# A minibinder for the START domain of StAR-related lipid transfer protein 13

A methionine sits on a β-strand at this site, with an aspartate next in sequence and a helix bearing aromatic and leucine side chains nearby. The target is the START domain of human StAR-related lipid transfer protein 13, and the binder is a 63-residue helical protein. All structures and binding outcomes here come from computation, and none has been tested by experiment.

Target sequence: LEESGATFHTYLNHLIQGLQKEAKEKFKGWVTCSSTDNTDLAFKKVGDGNPLKLWKASVEVEAPPSVVLNRVLRERHLWDEDFVQWKVVETLDRQTEIYQYVLNSMAPHPSRDFVVLRTWKTDLPKGMCTLVSLSVEHEEAQLLGGVRAVVMDSQYLIEPCGSGKSRLTHICRIDLKGHSPEWYSKGFGHLCAAEVARIRNSFQPLIAE

Starting binder: MTFAELLVRHLKLQDVERIARKLSEFKKEASEEEWDKLVEAIKRVKDPEDRERLLRAARKAAE

This is the structural model for those sequences.
């Protein structure tokens, strides 16, 4: 960023550290959900006046962290059948961009359009990698999908967990817009769990049969 | 595009309570100069309702 890279990174680093702490927290406020396909799923009430929950889903992946980051960052077409369209709206630096994408994961409801500032790091302590996203307005990001959603918080945290393996956690709070809070409480968690499972499964084409 | 402008573009999409919480966290880490730049970016928001909502949240965060 032009004005103050150190200042921008300081806020983003603080956000990264805060979400990382929540991703690793197992007890304080977190409610574990049953889920399938060997994924972990939990949610937490945030207590800031907005009823949307913070969700986290995690899974072990048969690839090292930088490889998993690249799969999440640049190879979504390999794991997300609902990923229908994307573009980089603006490149801000080597590790930061404004990115737009469209998901059709709520069919028959309208697709969701996301415009996010996203930033990633491959050199975190202990070999971790991360990708953080926040929705932003951008004048050049016209609606490409049905409904513009709002990513309030999103972090993929990718930790080494053995030889050639990673633990991938996606912690997020996303307002998909719509008419039913009940759908959010019952359906959204399953989308989060399915997402991390799809990422994991993209590394197992020879053995999954 | 400056970081203050980007942060304002994110905050505009949220309700007042969440804006105030995020601004409070930012203020804890920011210098007085960085905080002043953010407030100036808020003041340049064209939509009066968005600008007032953001300013109200900024005053709350500064208490």
């Amino acid at each position: 960023l032009e004005e103050s890279g150190a200042t921008f990174h300081t806020y983003l680093n603080h956000l990264i550290q805060g979400l990382q702490k929540e991703a690793k927290e197992k007890f304080k406020g977190w409610v574990t959900c049953s889920s399938t396909d060997n994924t972990d799923l939990a949610f937490k009430k945030v207590g800031d006046g907005n009823p949307l929950k913070l969700w986290k889903a995690s899974v072990e992946v048969e690839a090292p962290p930088s490889v998993v980051l690249n799969r999440v960052l640049r190879e979504r077409h390999l794991w997300d059948e609902d990923f229908v369209q994307w573009k980089v709206v603006e490149t801000l630096d080597r590790q930061t961009e404004i990115y737009q994408y469209v998901l059709n994961s709520m069919a028959p409801h309208p697709s969701r359009d996301f415009v996010v500032l996203r930033t990633w790091k491959t050199d975190l302590p202990k070999g971790m990698c991360t990708l953080v996203s926040l929705s932003v307005e951008h004048e050049e990001a016209q609606l490409l999908g049905g409904v513009r959603a709002v990513v309030m918080d999103s972090q993929y945290l990718i930790e080494p967990c053995g030889s050639g393996k990673s633990r991938l956690t996606h912690i997020c709070r996303i307002d998909l817009k719509g008419h039913s809070p009940e759908w959010y409480s019952k359906g959204f968690g399953h989308l989060c769990a399915a997402e991390v499972a799809r990422i994991r499964n993209s590394f197992q084409p020879l053995i999954a049969e | 595009m400056t970081f203050a402008e980007l942060l304002v573009r994110h905050l505009k999409l949220q309700d007042v309570e969440r804006i105030a919480r995020k601004l409070s966290e930012f203020k804890k880490e920011a210098s007085e100069e960085e905080w002043d730049k953010l407030v100036e970016a808020i003041k340049r928001v064209k939509d009066p309702e968005d600008r007032e909502r953001l300013l109200r949240a900024a005053r709350k965060a500064a208490e």

Each candidate is compared with its parent, the best design at that point. Replacements are always in the binder.

## 1. Leu6Tyr and His10Ile

Leu6Tyr and His10Ile, both in helix 1, leave predicted affinity about the same. Tyr6 keeps the contact with target Leu92, adds Ile98 and hydrogen-bonds to Glu90. Ile10 gives up the histidine's hydrogen bond to the target's Ser135 backbone and rests against Leu117, Leu134 and Val136. Gains and losses may cancel, and neither replacement is kept.

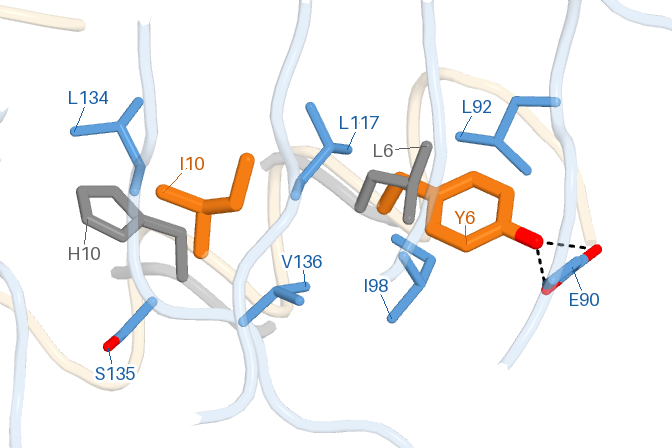
Leu6Tyr and His10Ile (old side chains gray, new orange) with target Glu90, Leu92, Leu134 and Ser135 (blue). In every panel, a dashed line is a polar contact in that particular model; some don't hold up in repeat predictions, and the text doesn't count them.

## 2. Asp15Gly and Lys37Arg

With Asp15Gly and Lys37Arg, predicted affinity falls. Arg37 in helix 3 preserves the salt bridge to target Glu3, whereas Gly15 loses a hydrogen bond to target Asn50 and may loosen the loop between helices 1 and 2. Glycine is the likelier cause, though it is not tested alone. The parent stays.

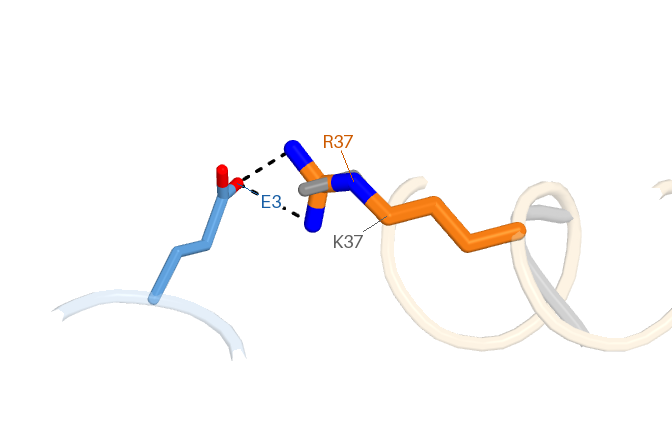
Lys37Arg beside target Glu3.

## 3. Arg9Tyr and Lys37Asn

Arg9Tyr and Lys37Asn are predicted to destabilize the complex severely and are dropped. Arg9, in helix 1, hydrogen-bonds to the target's Glu137 backbone and forms a salt bridge with Glu139; tyrosine merely leans on Glu137. Asn37 trades the salt bridge with target Glu3 for a hydrogen bond. Both remove positive charge near acidic residues, so either could contribute.

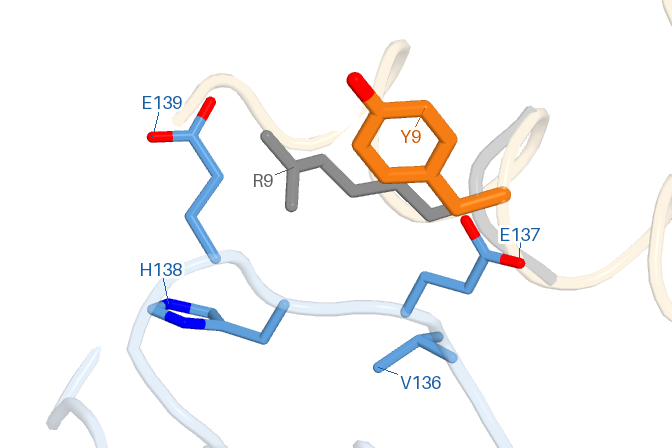
Arg9Tyr with target Val136, Glu137, His138 and Glu139.

## 4. Lys37Ala

Lys37Ala has little effect on predicted affinity and is not adopted. Alanine loses both the packing and the salt bridge with target Glu3, so that pairing appears dispensable. This points to positions 15 and 9 as the likelier sources of the preceding losses.

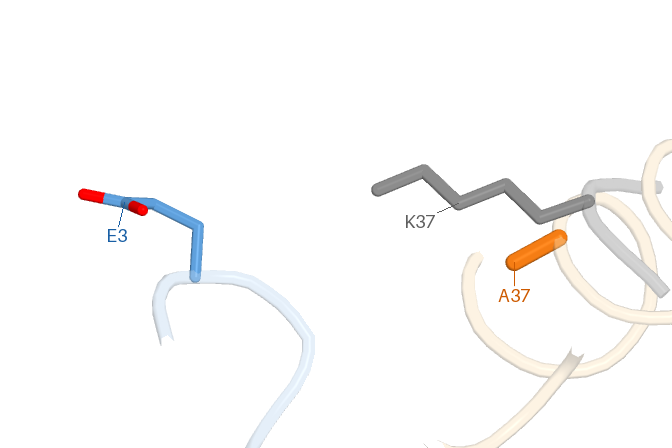
Lys37Ala beside target Glu3.

## 5. Arg18Tyr

Predicted affinity rises with Arg18Tyr, in helix 2. The arginine forms salt bridges with target Asp48 and Asp153 but lies close to the target's positive Arg173. Tyrosine still packs against target Met152 and now hydrogen-bonds to its backbone, while binder Arg21 takes over the Asp48 bridge, also near Arg173. A neutral ring with a hydroxyl seems to suit this mix of nonpolar surface and exposed backbone. This candidate becomes the parent.

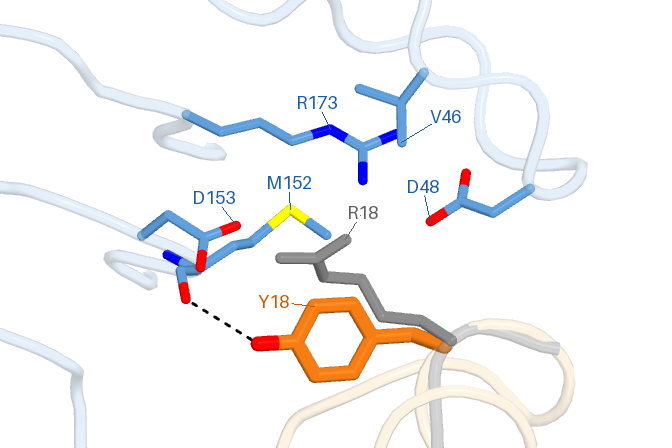
Arg18Tyr with target Asp48, Met152, Asp153 and Arg173.

## 6. Glu34Gln

Glu34Gln is predicted to leave the complex about as stable as before. This helix 3 position still touches target Thr7 but no longer hydrogen-bonds to it, suggesting that the bond is worth little. The parent keeps Glu34.

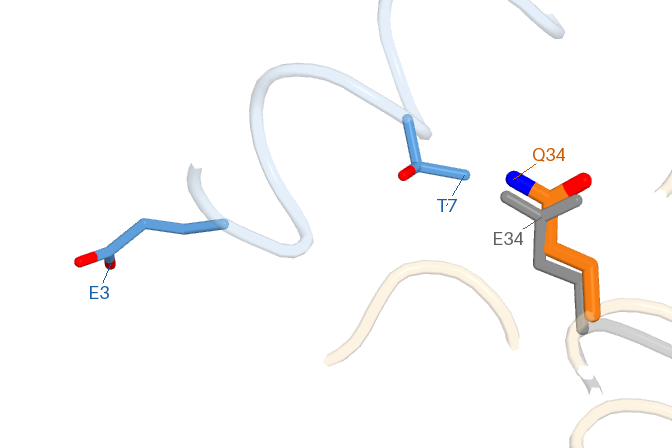
Glu34Gln with target Glu3 and Thr7.

## 7. Phe3Leu

Predicted affinity holds steady with Phe3Leu, near the start of helix 1. Leucine covers target Thr7, Phe8 and Tyr11 as phenylalanine does, so a nonpolar side chain without a ring seems sufficient. Phe3 is retained.

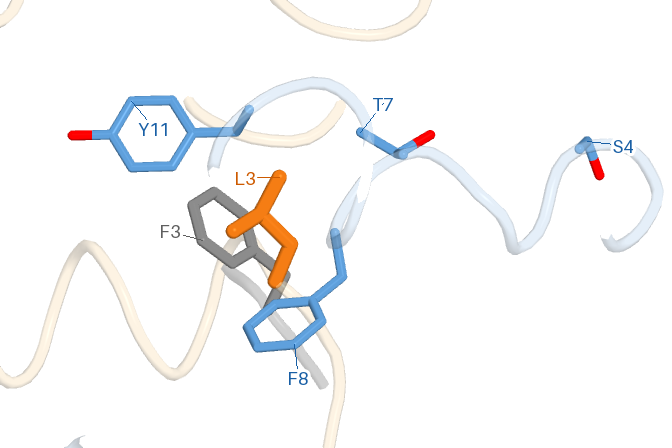
Phe3Leu with target Thr7, Phe8 and Tyr11.

## 8. His10Tyr and Arg21Ser

When His10Tyr is combined with Arg21Ser, predicted affinity falls sharply. Tyr10 loses the hydrogen bond to the target's Ser135 backbone and the contact with Met152, lying against Leu15 and Leu134. Ser21, in helix 2, loses the salt bridge to target Asp48. The binder also shifts, and helix 1 gives up contacts with target Thr7, Phe8 and Leu92. The larger ring, the missing arginine or both may be responsible, and neither replacement is kept.

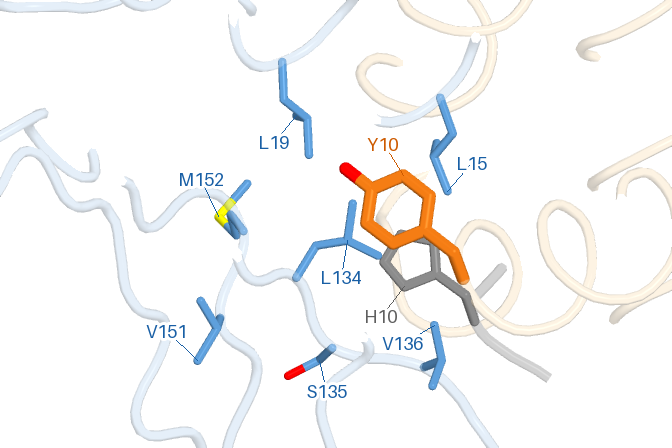
His10Tyr with target Leu15, Leu134, Ser135 and Met152.

## 9. Tyr18Trp

Tyr18Trp is predicted to destabilize the complex. Tryptophan still meets target Met152 but makes no hydrogen bond to its backbone, and binder Arg21 and Lys22 lose their salt bridges to target Asp48 and Asp153. Tyrosine's size and hydroxyl probably matter beyond its aromatic character, and it stays.

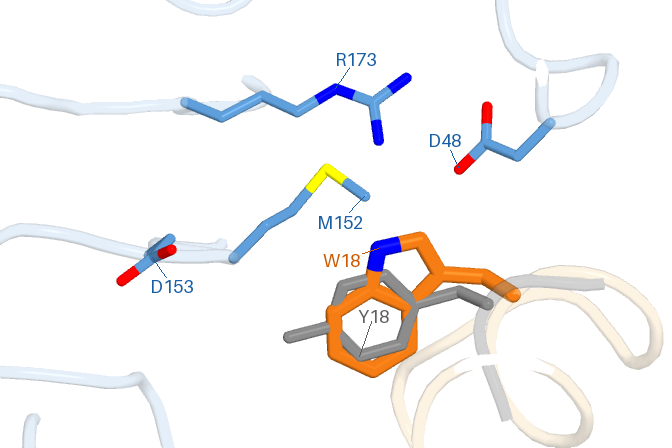
Tyr18Trp with target Asp48, Met152, Asp153 and Arg173.

## 10. Arg9Asn

Arg9Asn leaves predicted affinity essentially unchanged and is not carried forward. Asparagine loses the salt bridge to target Glu139 and the contact with Val136, but preserves the hydrogen bonding to the Glu137 backbone. Tyrosine in candidate 3 loses that bonding, which suggests it matters more than the charge.

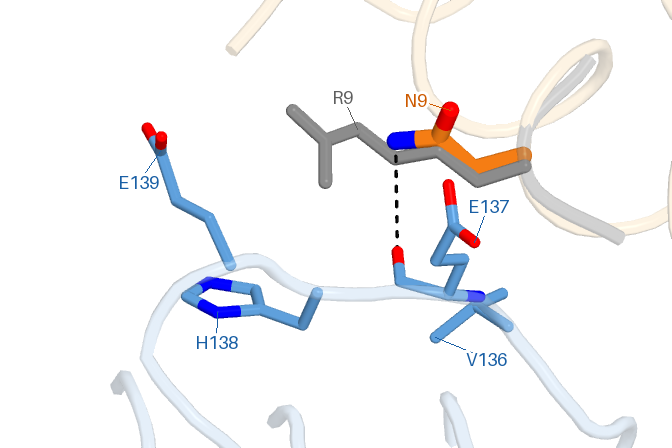
Arg9Asn with target Val136, Glu137 and Glu139.

## 11. Lys22Ile

Lys22Ile, in helix 2, is predicted to stabilize the complex and enters the parent. The salt bridge to target Asp153 disappears, and isoleucine only grazes target Tyr11, so the contacts do not explain the gain. Possibly a nonpolar side chain is less costly than a charged one to shield from water beside the target helix.

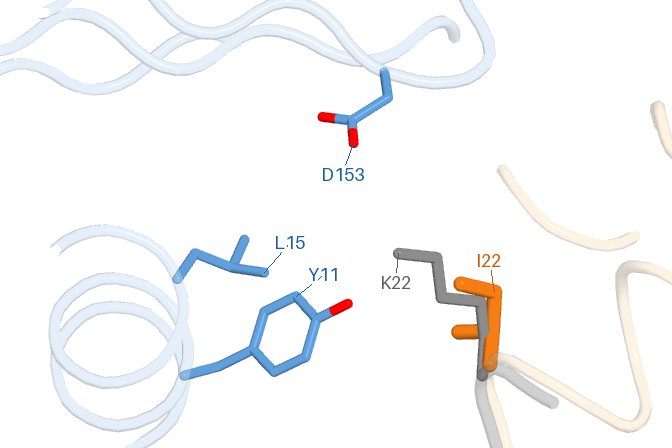
Lys22Ile with target Tyr11, Leu15 and Asp153.

## 12. Glu17Asn

With Glu17Asn, predicted affinity stays level. The glutamate, early in helix 2, hardly reaches target Asp48, while asparagine packs against it and hydrogen-bonds to its backbone. A bond to this loop may do little more than replace one to water. The parent is unchanged.

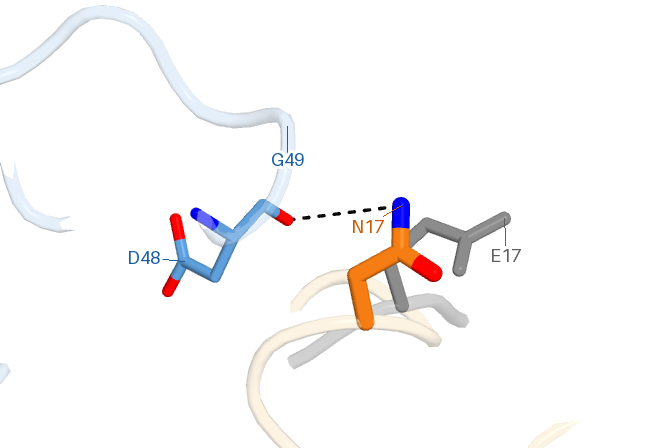
Glu17Asn with target Asp48 and Gly49.

## 13. Phe3Leu

Phe3Leu, now on the parent carrying Ile22, again makes no clear difference to predicted affinity. Leucine keeps the contact with target Phe8 and adds Thr7. Either hydrophobic residue appears to serve, and Phe3 remains.

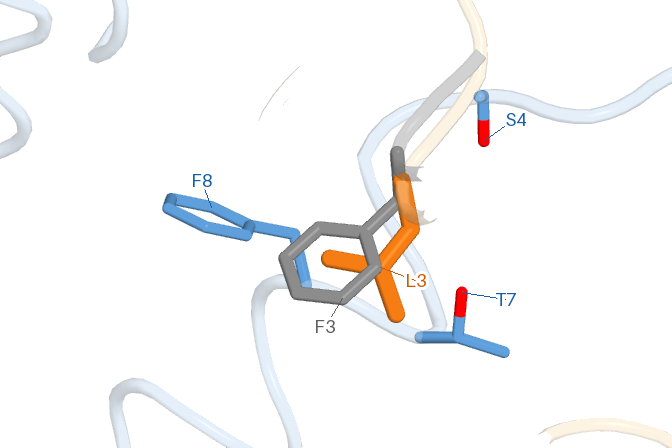
Phe3Leu with target Ser4, Thr7 and Phe8.

## 14. Gln14Ile

Predicted affinity falls with Gln14Ile, in the loop after helix 1. Glutamine only brushes target Val150 and Met152, whereas isoleucine settles on Met152. However, binder Tyr18 loses its hydrogen bond to that residue's backbone, and binder Arg21 loses its bridge to target Asp48. The branched side chain may disturb how helix 2 sits, and it is not kept.

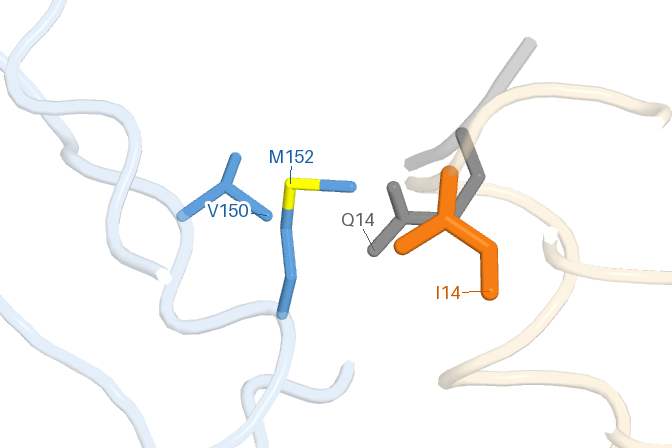
Gln14Ile with target Val150 and Met152.

## 15. Leu13Gln

Leu13Gln, at the end of helix 1, is predicted to destabilize the complex. Leucine lies across target Ser135, Val136 and Val150. Glutamine gains a hydrogen bond to the Ser135 backbone and touches Glu137, but leaves Val136. The new bond apparently fails to repay placing a polar amide by these valines, so Leu13 stays.

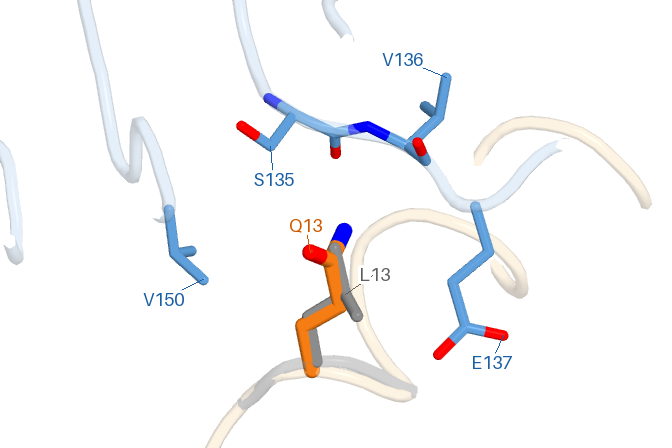
Leu13Gln with target Ser135, Val136, Glu137 and Val150.

## 16. Ile19Gln and Lys43Arg

With Ile19Gln in helix 2 and Lys43Arg in helix 3, predicted affinity rises, and both pass into the parent. Neither position makes lasting contact with the target before or after, so direct contacts offer no explanation. An effect on the arrangement of the binder's helices is possible, but neither replacement can be credited alone.

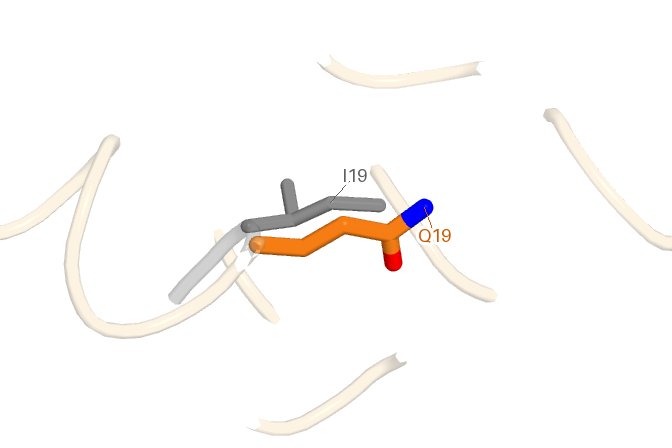
Ile19Gln, with no target residue close enough to draw.

## 17. Lys12Arg

Predicted affinity probably falls with Lys12Arg, in helix 1. Both side chains lie against target Glu137 and form a salt bridge with it, so the contacts give no clear reason for a loss. The parent keeps its lysine.

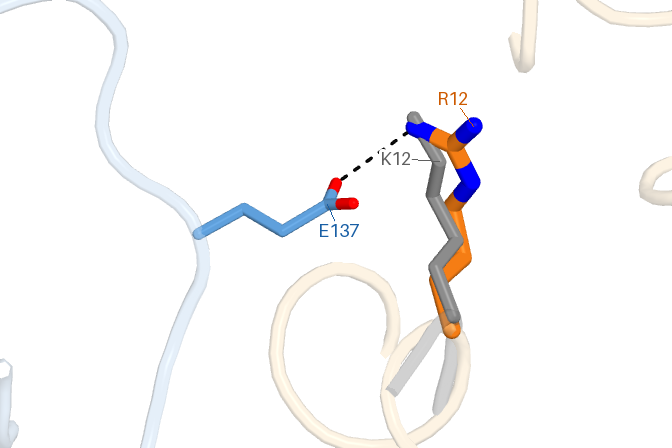
Lys12Arg beside target Glu137.

## 18. Lys12Arg and Arg21Thr

Together, Lys12Arg and Arg21Thr are predicted to destabilize the complex. Position 12 again keeps its bridge to target Glu137. In this parent, binder Arg21 hydrogen-bonds to the target backbone at Gly18, Leu19 and Lys21, touches Ala23 and pairs with Asp48; the short threonine retains only packing against Leu19. Losing that network plausibly hurts, although Lys12Arg may share the blame. Both are dropped.

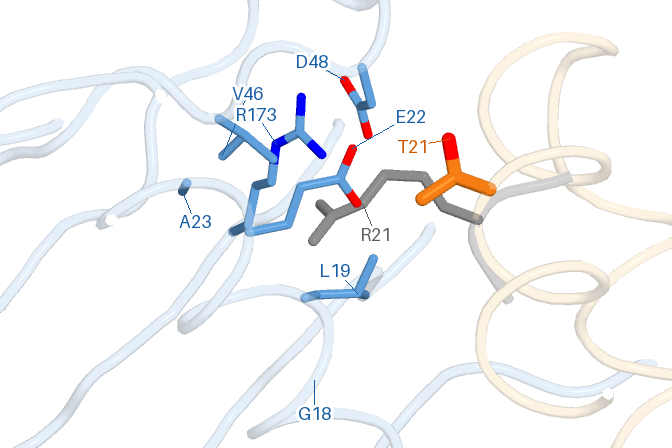
Arg21Thr with target Gly18, Leu19, Ala23 and Asp48.

## 19. Glu29Val

Glu29Val, in helix 2, makes predicted affinity fall and is not adopted. Valine touches target Thr10 and His14 but cannot reproduce the glutamate's hydrogen bond to His14. Binder Arg21 also loses its bridge to target Asp48. The histidine seems to prefer a polar partner, though part of the loss may be indirect.

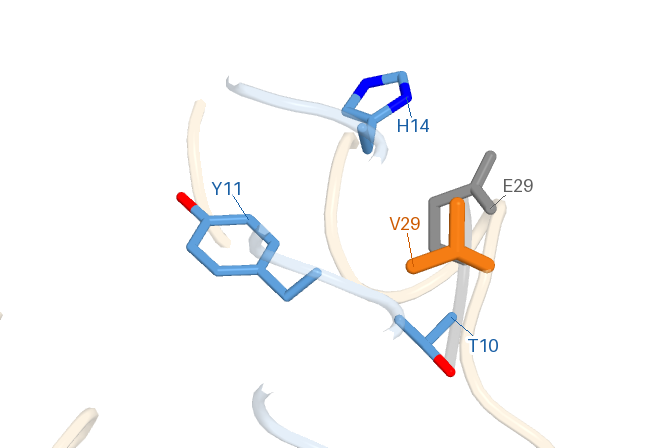
Glu29Val with target Thr10, Tyr11 and His14.

## The resulting design

Candidate 16 is the best overall, carrying Arg18Tyr, Ile19Gln, Lys22Ile and Lys43Arg. Its predicted affinity is far above that of the starting binder, and its interface is modelled with confidence.

Final binder: MTFAELLVRHLKLQDVEYQARILSEFKKEASEEEWDKLVEAIRRVKDPEDRERLLRAARKAAE

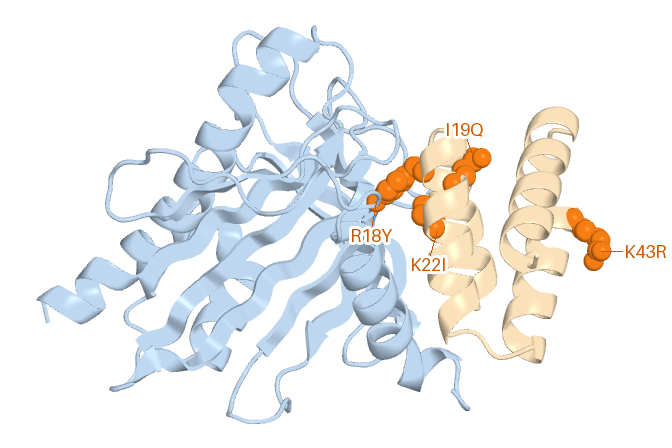
The final complex, with the target pale blue, the binder pale orange and side chains that differ from the start as orange spheres.

## What this target wants from a binder

Along binder helix 1, the predictions favor nonpolar packing combined with hydrogen bonds to the target's backbone. Position 3 takes phenylalanine or leucine against target Phe8, and position 13 prefers leucine over target Val136 and Val150. Arginine or asparagine at 9 bonds to the target's Glu137 backbone, while lysine at 12 pairs with that glutamate's side chain. Binder His10 reaches the target backbone at Ser135 and Met152, though its contribution is never isolated.

On helix 2, they favor tyrosine at 18 against target Met152, isoleucine at 22, which ends up against target Leu15 and Leu19, and a hydrogen-bonding glutamate at 29 for target His14. A long arginine at 21 appears useful for linking the end of the target helix to its Asp48. Gln19 and Arg43 are supported only as a pair, and the helix 3 contacts from positions 34 and 37 seem dispensable.

The predictions argue against glutamine at 13, isoleucine at 14, tryptophan at 18, valine at 29 and probably arginine at 12. Tyrosine at 9 or 10, glycine at 15 and short side chains at 21 are suspect from paired replacements only. Salt bridges are not always worth preserving: those from binder positions 9, 22 and 37 can each go without lowering predicted affinity.